The target is a DinB-like domain-containing protein from the FCB group.

Target sequence: MNSESEKLAEFAAAVRNSTIKRLKQVPAGKENWRITPDSMSIAEIVYHLTEADEWLMKKMKNHALEPIQGKTGTVKIDDNLEFLNLINRLHHSGEKRCSFIKKLDESKLQSTIFDKRFGKKVTIWWIIVRGNLDHEIHHRGQLSAYLKALS

Starting minibinder sequence: SRAELRAVLKTLRPFARRVLATVPLSPGELRYAQRVLDNVEGALDIIKTGVIPLTEKQVPDFTKKLRRQSRDLSRIAAAN

Predicted complex (target, then binder):
Amino acid sequence: MNSESEKLAEFAAAVRNSTIKRLKQVPAGKENWRITPDSMSIAEIVYHLTEADEWLMKKMKNHALEPIQGKTGTVKIDDNLEFLNLINRLHHSGEKRCSFIKKLDESKLQSTIFDKRFGKKVTIWWIIVRGNLDHEIHHRGQLSAYLKALS
Amino acid sequence: SRAELRAVLKTLRPFARRVLATVPLSPGELRYAQRVLDNVEGALDIIKTGVIPLTEKQVPDFTKKLRRQSRDLSRIAAAN
């Protein structure tokens, strides 16, 4: 079935695959590197993206759910195996996100709920695309810049 | 070898679970044993999914680390 929700889930999978492609390029030993002291580290970005997926899925059940914030200094990866585990959790989170999106029919995607980040009612489609997928693409760009700085 | 890594993981997982379930552990020992189990279960899942293939260098490096962790858990179990 090539419904709108299936096409959206396919795009979400492509976004996640591209993020993981960048993460595979992180040199061993640079998992906790950050470009400035007040920036998230690479590992913190990965953790934050997983949290953003979980937030998205919880938001549908709790319309008053407070937005999450990226945190600095709260994640430290001790070695490369732990980093691969973190990336693998991000992969599984992406599969859950795709399954979640696939269950949304057209009327659900067009329905509106209040979202504090935007200060108004927005469609669920907007929350997914602008609120979650665009957010990941932003951080993927950040990761690309980090990788260039590390090269 | 990849066979060695899989063998270590399959032996260490039930051992780590048994240590956590049956050995009286200090708070520090508990954290370490849980970290070992998390690493073992994560590595098995990485191998299963294949999303992040292990490199030829990572295979022996992880095998060496996990063998050390296995010895650490053995020492902890024997001391308690």

Every structure and every effect on binding described here is a computer prediction, not a measurement.

## Round 1: D38K

Problem: What does reversing a charge with D38K, in the binder's helix 2, do to the starting template?

Solution: Predicted affinity is essentially unchanged, so the template stays. D38 only grazes target N85, leaving little to lose. The lysine lies near the like-charged target R89, at no evident net cost.

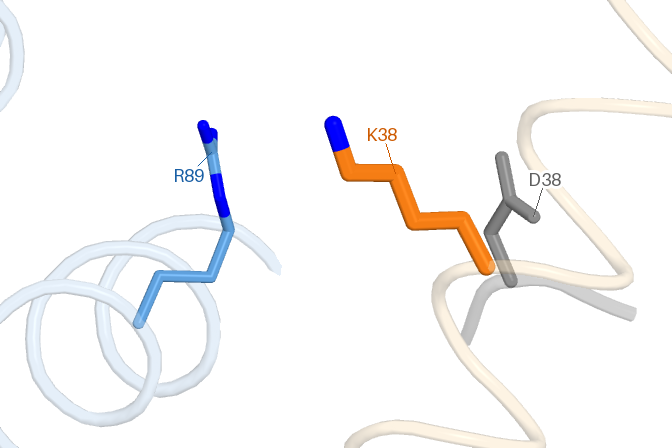
D38K beside target R89, with the old side chain gray, the new one orange and target residues blue. Here and below, any dashes link polar atoms that lie close in one sampled model; the text counts only contacts that most of the models share.

## Round 2: G42T

Problem: How does helix 2 take a small, branched side chain, G42T?

Solution: The mutation is expected to hurt and is dropped. Glycine hardly reaches target N85, whereas threonine rests against both N85 and N88. The added contact may amount to crowding.

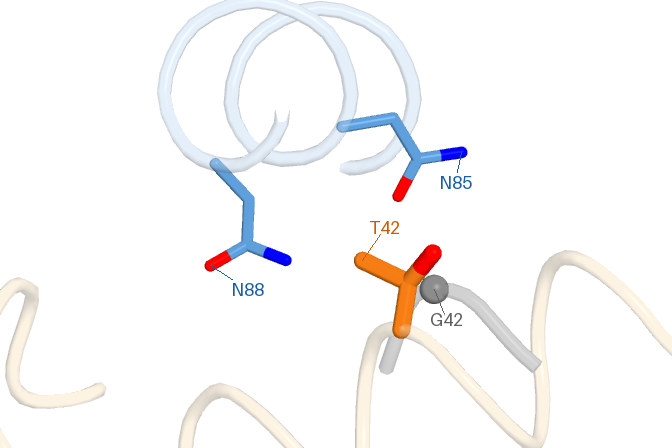
G42T with target N85 and N88.

## Round 3: G42E

Problem: What about a longer, charged side chain there, G42E?

Solution: This is a predicted loss, and glycine stays. No reliable binding arrangement emerges, so glutamate's contacts are unknown. Both replacements fit the idea that room near target N85 is limited.

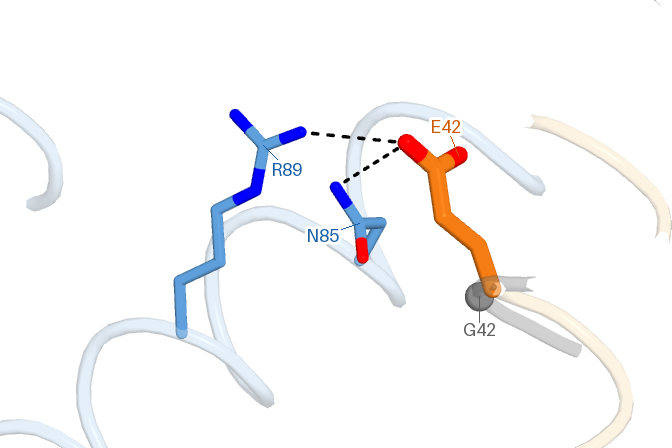
G42E with target N85 and R89.

## Round 4: N39W

Problem: What follows from placing a large aromatic ring in helix 2 with N39W?

Solution: N39W is predicted to impair binding and is discarded. Asparagine lies against target L81, but with tryptophan the binder's placement becomes uncertain. The ring may be too bulky.

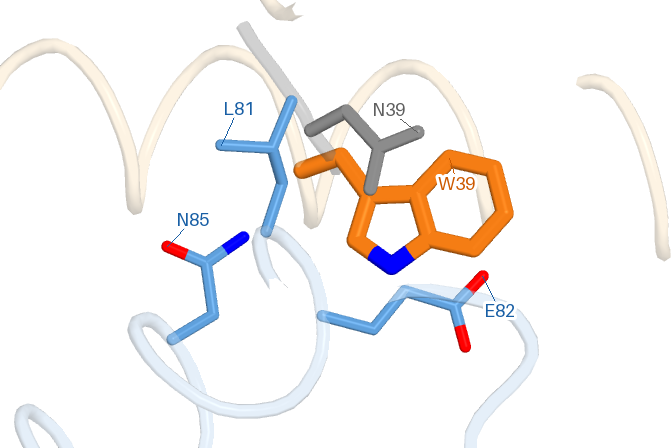
N39W with target L81, E82 and N85.

## Round 5: N39D

Problem: And if the size stays but a charge appears, as in N39D?

Solution: Predicted affinity increases, and N39D enters the template. Aspartate keeps the contact with target L81, while binder I52 gains one with target L84. That extra packing may contribute, but the local chemistry does not explain the gain, since D39 sits near the like-charged target E82.

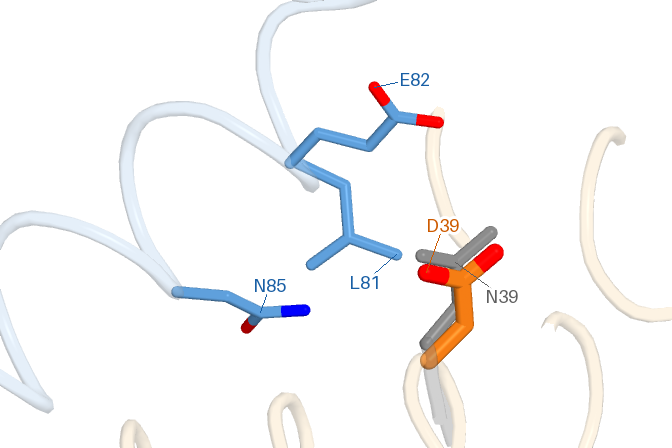
N39D with target L81, E82 and N85.

## Round 6: D45A

Problem: What is the effect of trimming a helix 2 aspartate with D45A?

Solution: A large predicted loss keeps D45 in place. Its carboxylate hydrogen-bonds to target N88 and H92, and it also leans against H92. Alanine's methyl group cannot make those bonds, which probably explains why no dependable complex is modelled.

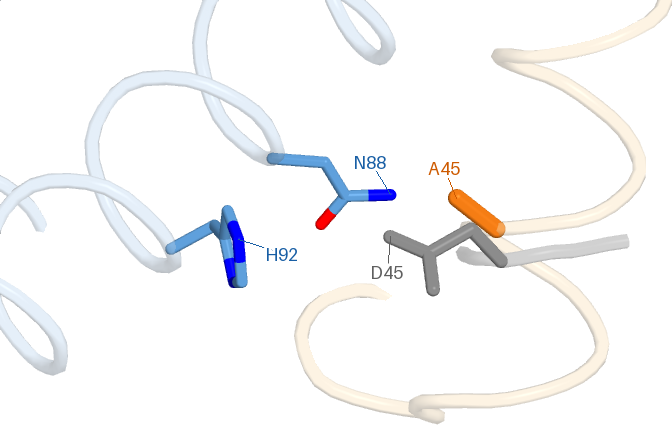
D45A with target N88 and H92.

## Round 7: K65Y

Problem: How does K65Y, in the binder's helix 3, compare with the template?

Solution: It is expected to hurt badly and is set aside. Lysine lies along target D79 and forms a salt bridge with it. Tyrosine lacks the positive charge, a likely reason for the loss, although its own placement is unresolved.

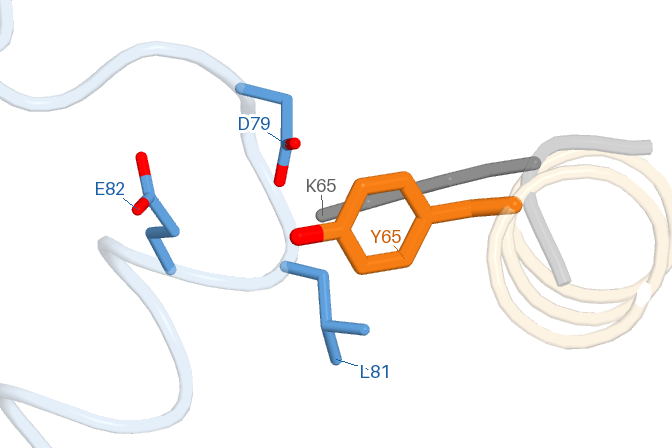
K65Y with target D79, L81 and E82.

## Round 8: A43L

Problem: What happens when a helix 2 alanine grows through A43L?

Solution: The modelled interface improves, and the template takes up L43. Alanine just brushes target L81 and N85, while leucine settles against L81, plausibly burying more nonpolar surface. Binder T49 also gains contact with target H91, although binder F62 and K65 lose packing with target N80 and D79, respectively.

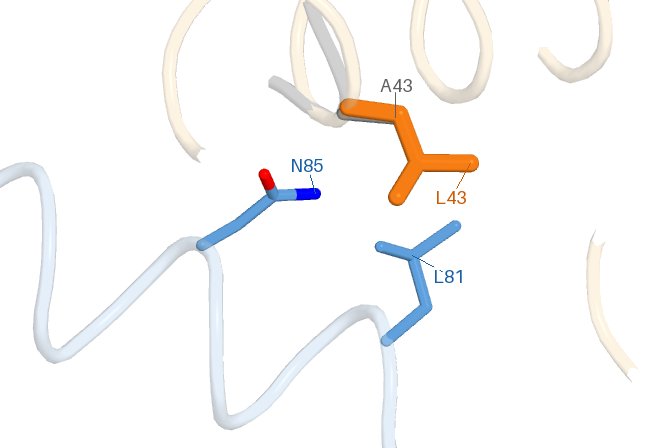
A43L with target L81 and N85.

## Round 9: L43E

Problem: What does an acid do at that position, in L43E?

Solution: Predicted affinity decreases sharply, so leucine remains. Its contact with target L81 gives way to a complex too uncertain to interpret. A charge may be costly to bury beside that hydrophobic residue.

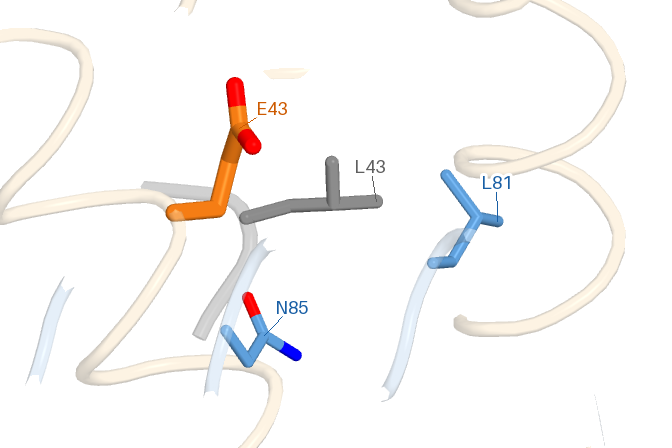
L43E with target L81 and N85.

## Round 10: L43I + V51E + F62I

Problem: How does L43I + V51E + F62I fare, spanning helix 2, the following loop and helix 3?

Solution: The modelled interface deteriorates greatly, and none is kept. I43 still meets target L81. E51 retains valine's backbone hydrogen bond to target K24 and its contact with H91, but loses I20. I62 merely skims target L84, where phenylalanine covers L81 and L84.

Elsewhere, binder D39 gains a hydrogen bond to target N85, and T49 loses one to target N88, among other shifts. Reduced hydrophobic packing is a plausible cause, but no single mutation can be blamed.

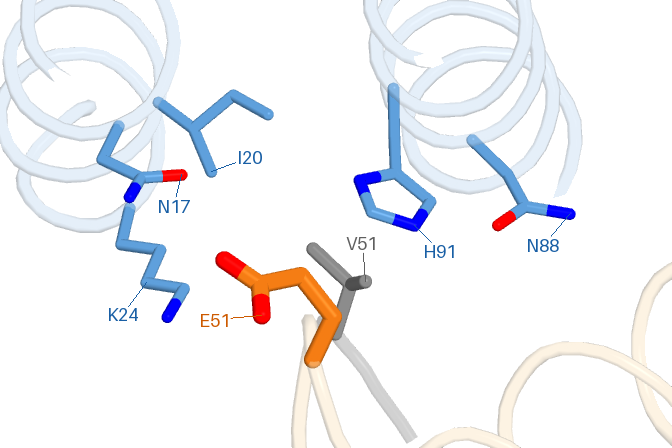
V51E with target N17, I20, K24, N88 and H91.

## Round 11: D45A

Problem: What does D45A do now that the template carries L43?

Solution: It is again predicted to impair binding severely and is dropped. This time the model shows alanine scarcely reaching target N88, with the hydrogen bonds to N88 and H92 gone. Binder T49 also slips off target H91.

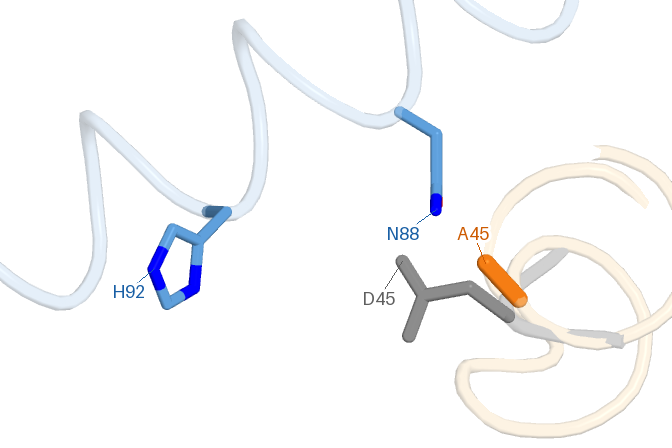
D45A with target N88 and H92.

## Round 12: D45H

Problem: How does a polar ring, D45H, compare with the aspartate?

Solution: The predicted loss is large, so D45 stays. Histidine can form hydrogen bonds, yet the binder finds no convincing position. Target N88 and H92 seem to need aspartate's particular shape or charge.

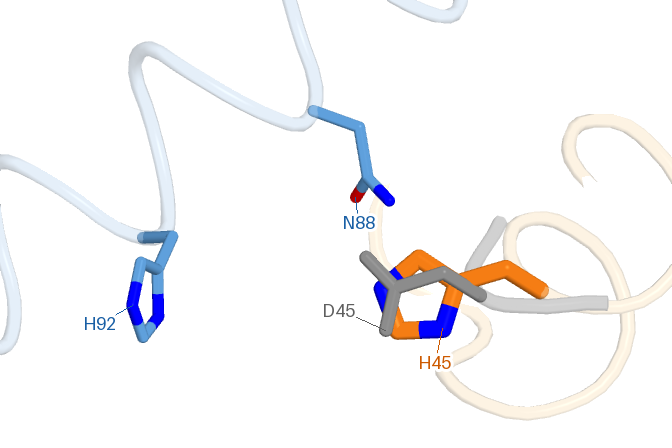
D45H with target N88 and H92.

## Round 13: T11E + D39N + S70K

Problem: What comes of T11E + D39N + S70K, one mutation in each helix?

Solution: The set is expected to help, and all three join the template. Binder positions 11 and 70 make no lasting target contact before or after. The restored N39 keeps target L81 and adds a hydrogen bond to N85.

Binder R35 gains a salt bridge to target D78, and binder I52 and F62 pick up target N88 and N80, respectively. Meanwhile, binder I46 loses target N85, and T49 loses target N88 and H91. Credit cannot be divided, especially as aspartate is favored over asparagine in round 5.

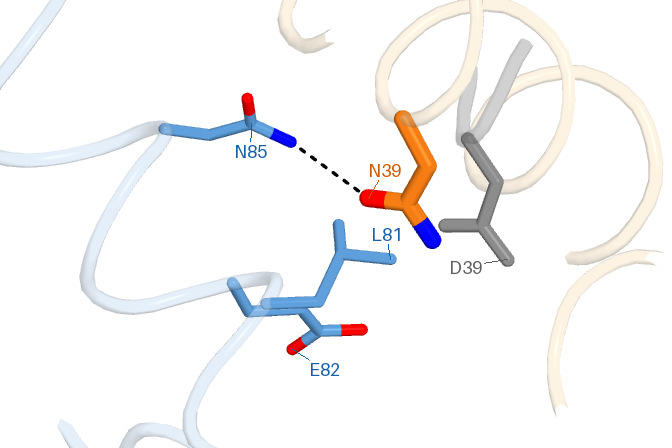
D39N with target L81, E82 and N85.

## Round 14: L43K

Problem: What does a positive charge in helix 2, L43K, bring?

Solution: Predicted affinity decreases steeply, and the template is unchanged. Leucine now only grazes target L81 and N85, yet lysine leaves the complex poorly defined. Together with L43E, this suggests that charge of either sign is unwelcome here.

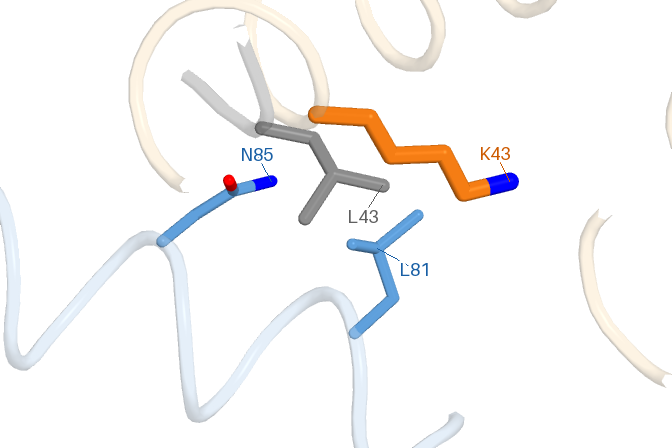
L43K with target L81 and N85.

## Round 15: K65H

Problem: How does the helix 3 mutation K65H fare?

Solution: It is expected to hurt and is not adopted. Histidine touches and hydrogen-bonds to target D79, but lacks lysine's salt bridge and its contact with target L81. A shorter, mostly neutral side chain appears to be only a partial substitute.

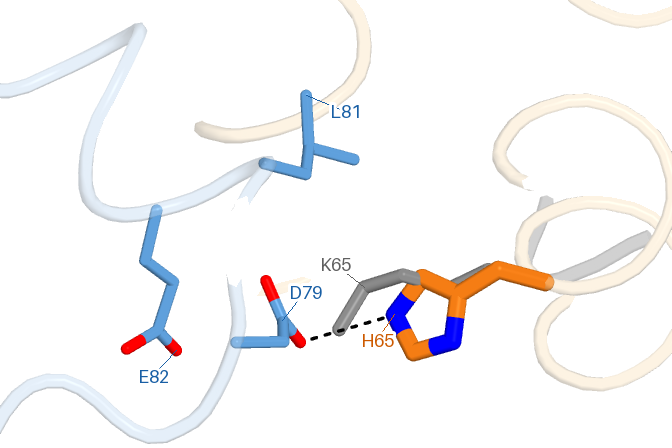
K65H with target D79, L81 and E82.

## Round 16: F62M

Problem: What happens when F62M exchanges a ring for a flexible chain in helix 3?

Solution: The modelled interface deteriorates markedly, so F62 stays. Phenylalanine spans target N80, L81 and L84, while methionine reaches only the two leucines. Binder I52 also loses target L84. The broad, rigid ring probably helps organize this hydrophobic cluster.

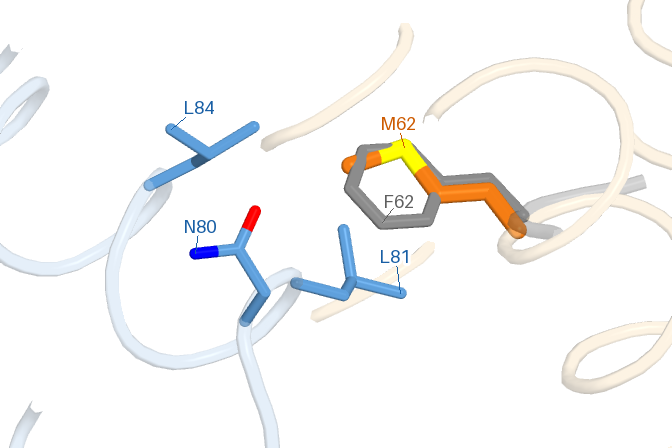
F62M with target N80, L81 and L84.

## Round 17: N39T

Problem: What is the effect of another small polar residue in helix 2, N39T?

Solution: N39T gives a predicted loss and is left out. Threonine keeps the contact with target L81 but loses the hydrogen bond to N85. Its shorter, branched shape may fit less well than the similar shapes of asparagine and aspartate.

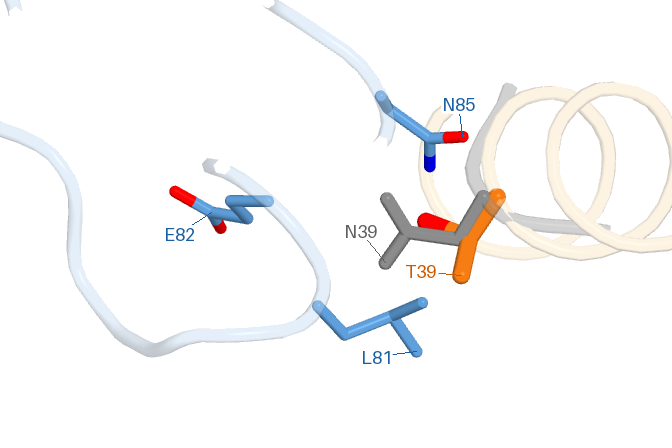
N39T with target L81, E82 and N85.

## Round 18: L43Q

Problem: What does a neutral amide, L43Q, do in place of leucine?

Solution: L43Q is predicted to improve binding and becomes part of the template. Where leucine makes only glancing contact, glutamine lies against target L81 and hydrogen-bonds to N85, including a bond involving backbone. Binder N39 gains a backbone hydrogen bond with target N85, and binder L66 reaches target L81. Glutamine seems to serve both the nonpolar and the polar neighbor without introducing a charge.

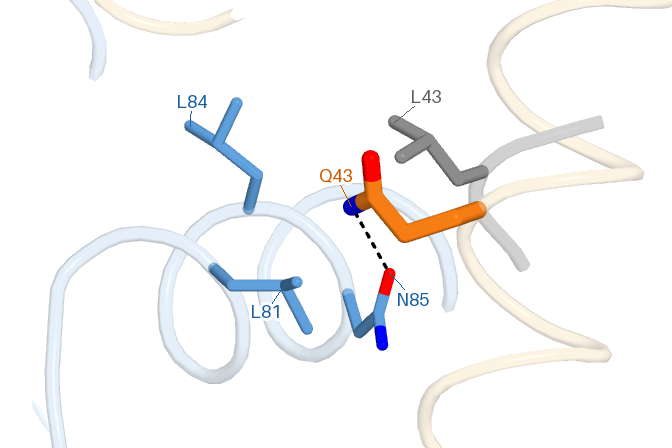
L43Q with target L81, L84 and N85.

## What the predictions favor

The best design differs from the start by T11E + A43Q + S70K. Its predicted binding is far better, and its interface is modelled with confidence.

Final sequence: SRAELRAVLKELRPFARRVLATVPLSPGELRYAQRVLDNVEGQLDIIKTGVIPLTEKQVPDFTKKLRRQKRDLSRIAAAN

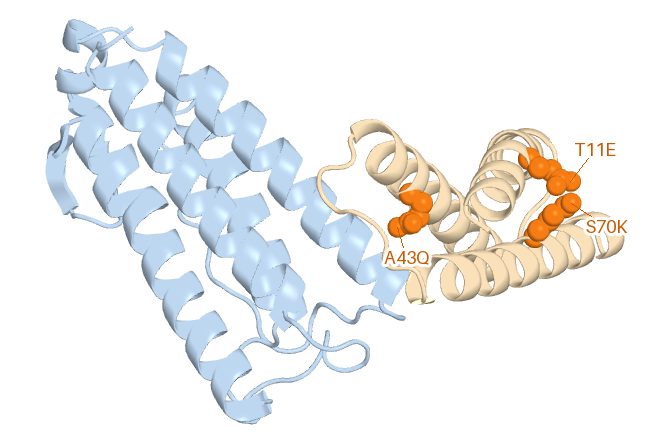
The final complex, with the target pale blue, the binder pale orange and side chains that differ from the start as orange spheres.

The predictions favor a binder that covers target L81, L84 and I87 with hydrophobic side chains, here an aromatic F62 supported by I46, I52 and L66. Around this patch, binder D45 supplies a carboxylate for target N88 and H92, and uncharged Q43 bonds to target N85. Binder position 39 does best with asparagine or aspartate, and position 42 with glycine.

At the edges, positive residues suit the target's acids, with binder K65 meeting D79 and binder R35 meeting D78 and E82. Binder Q58 bonds to target N80, and binder V51 holds target K24 and H91, although neither is tested alone.

The predictions disfavor tryptophan or threonine at binder position 39, added bulk at 42 and a charge at 43. Above all, they argue against giving up the binder's carboxylate at 45, its ring at 62 or its positive charge at 65.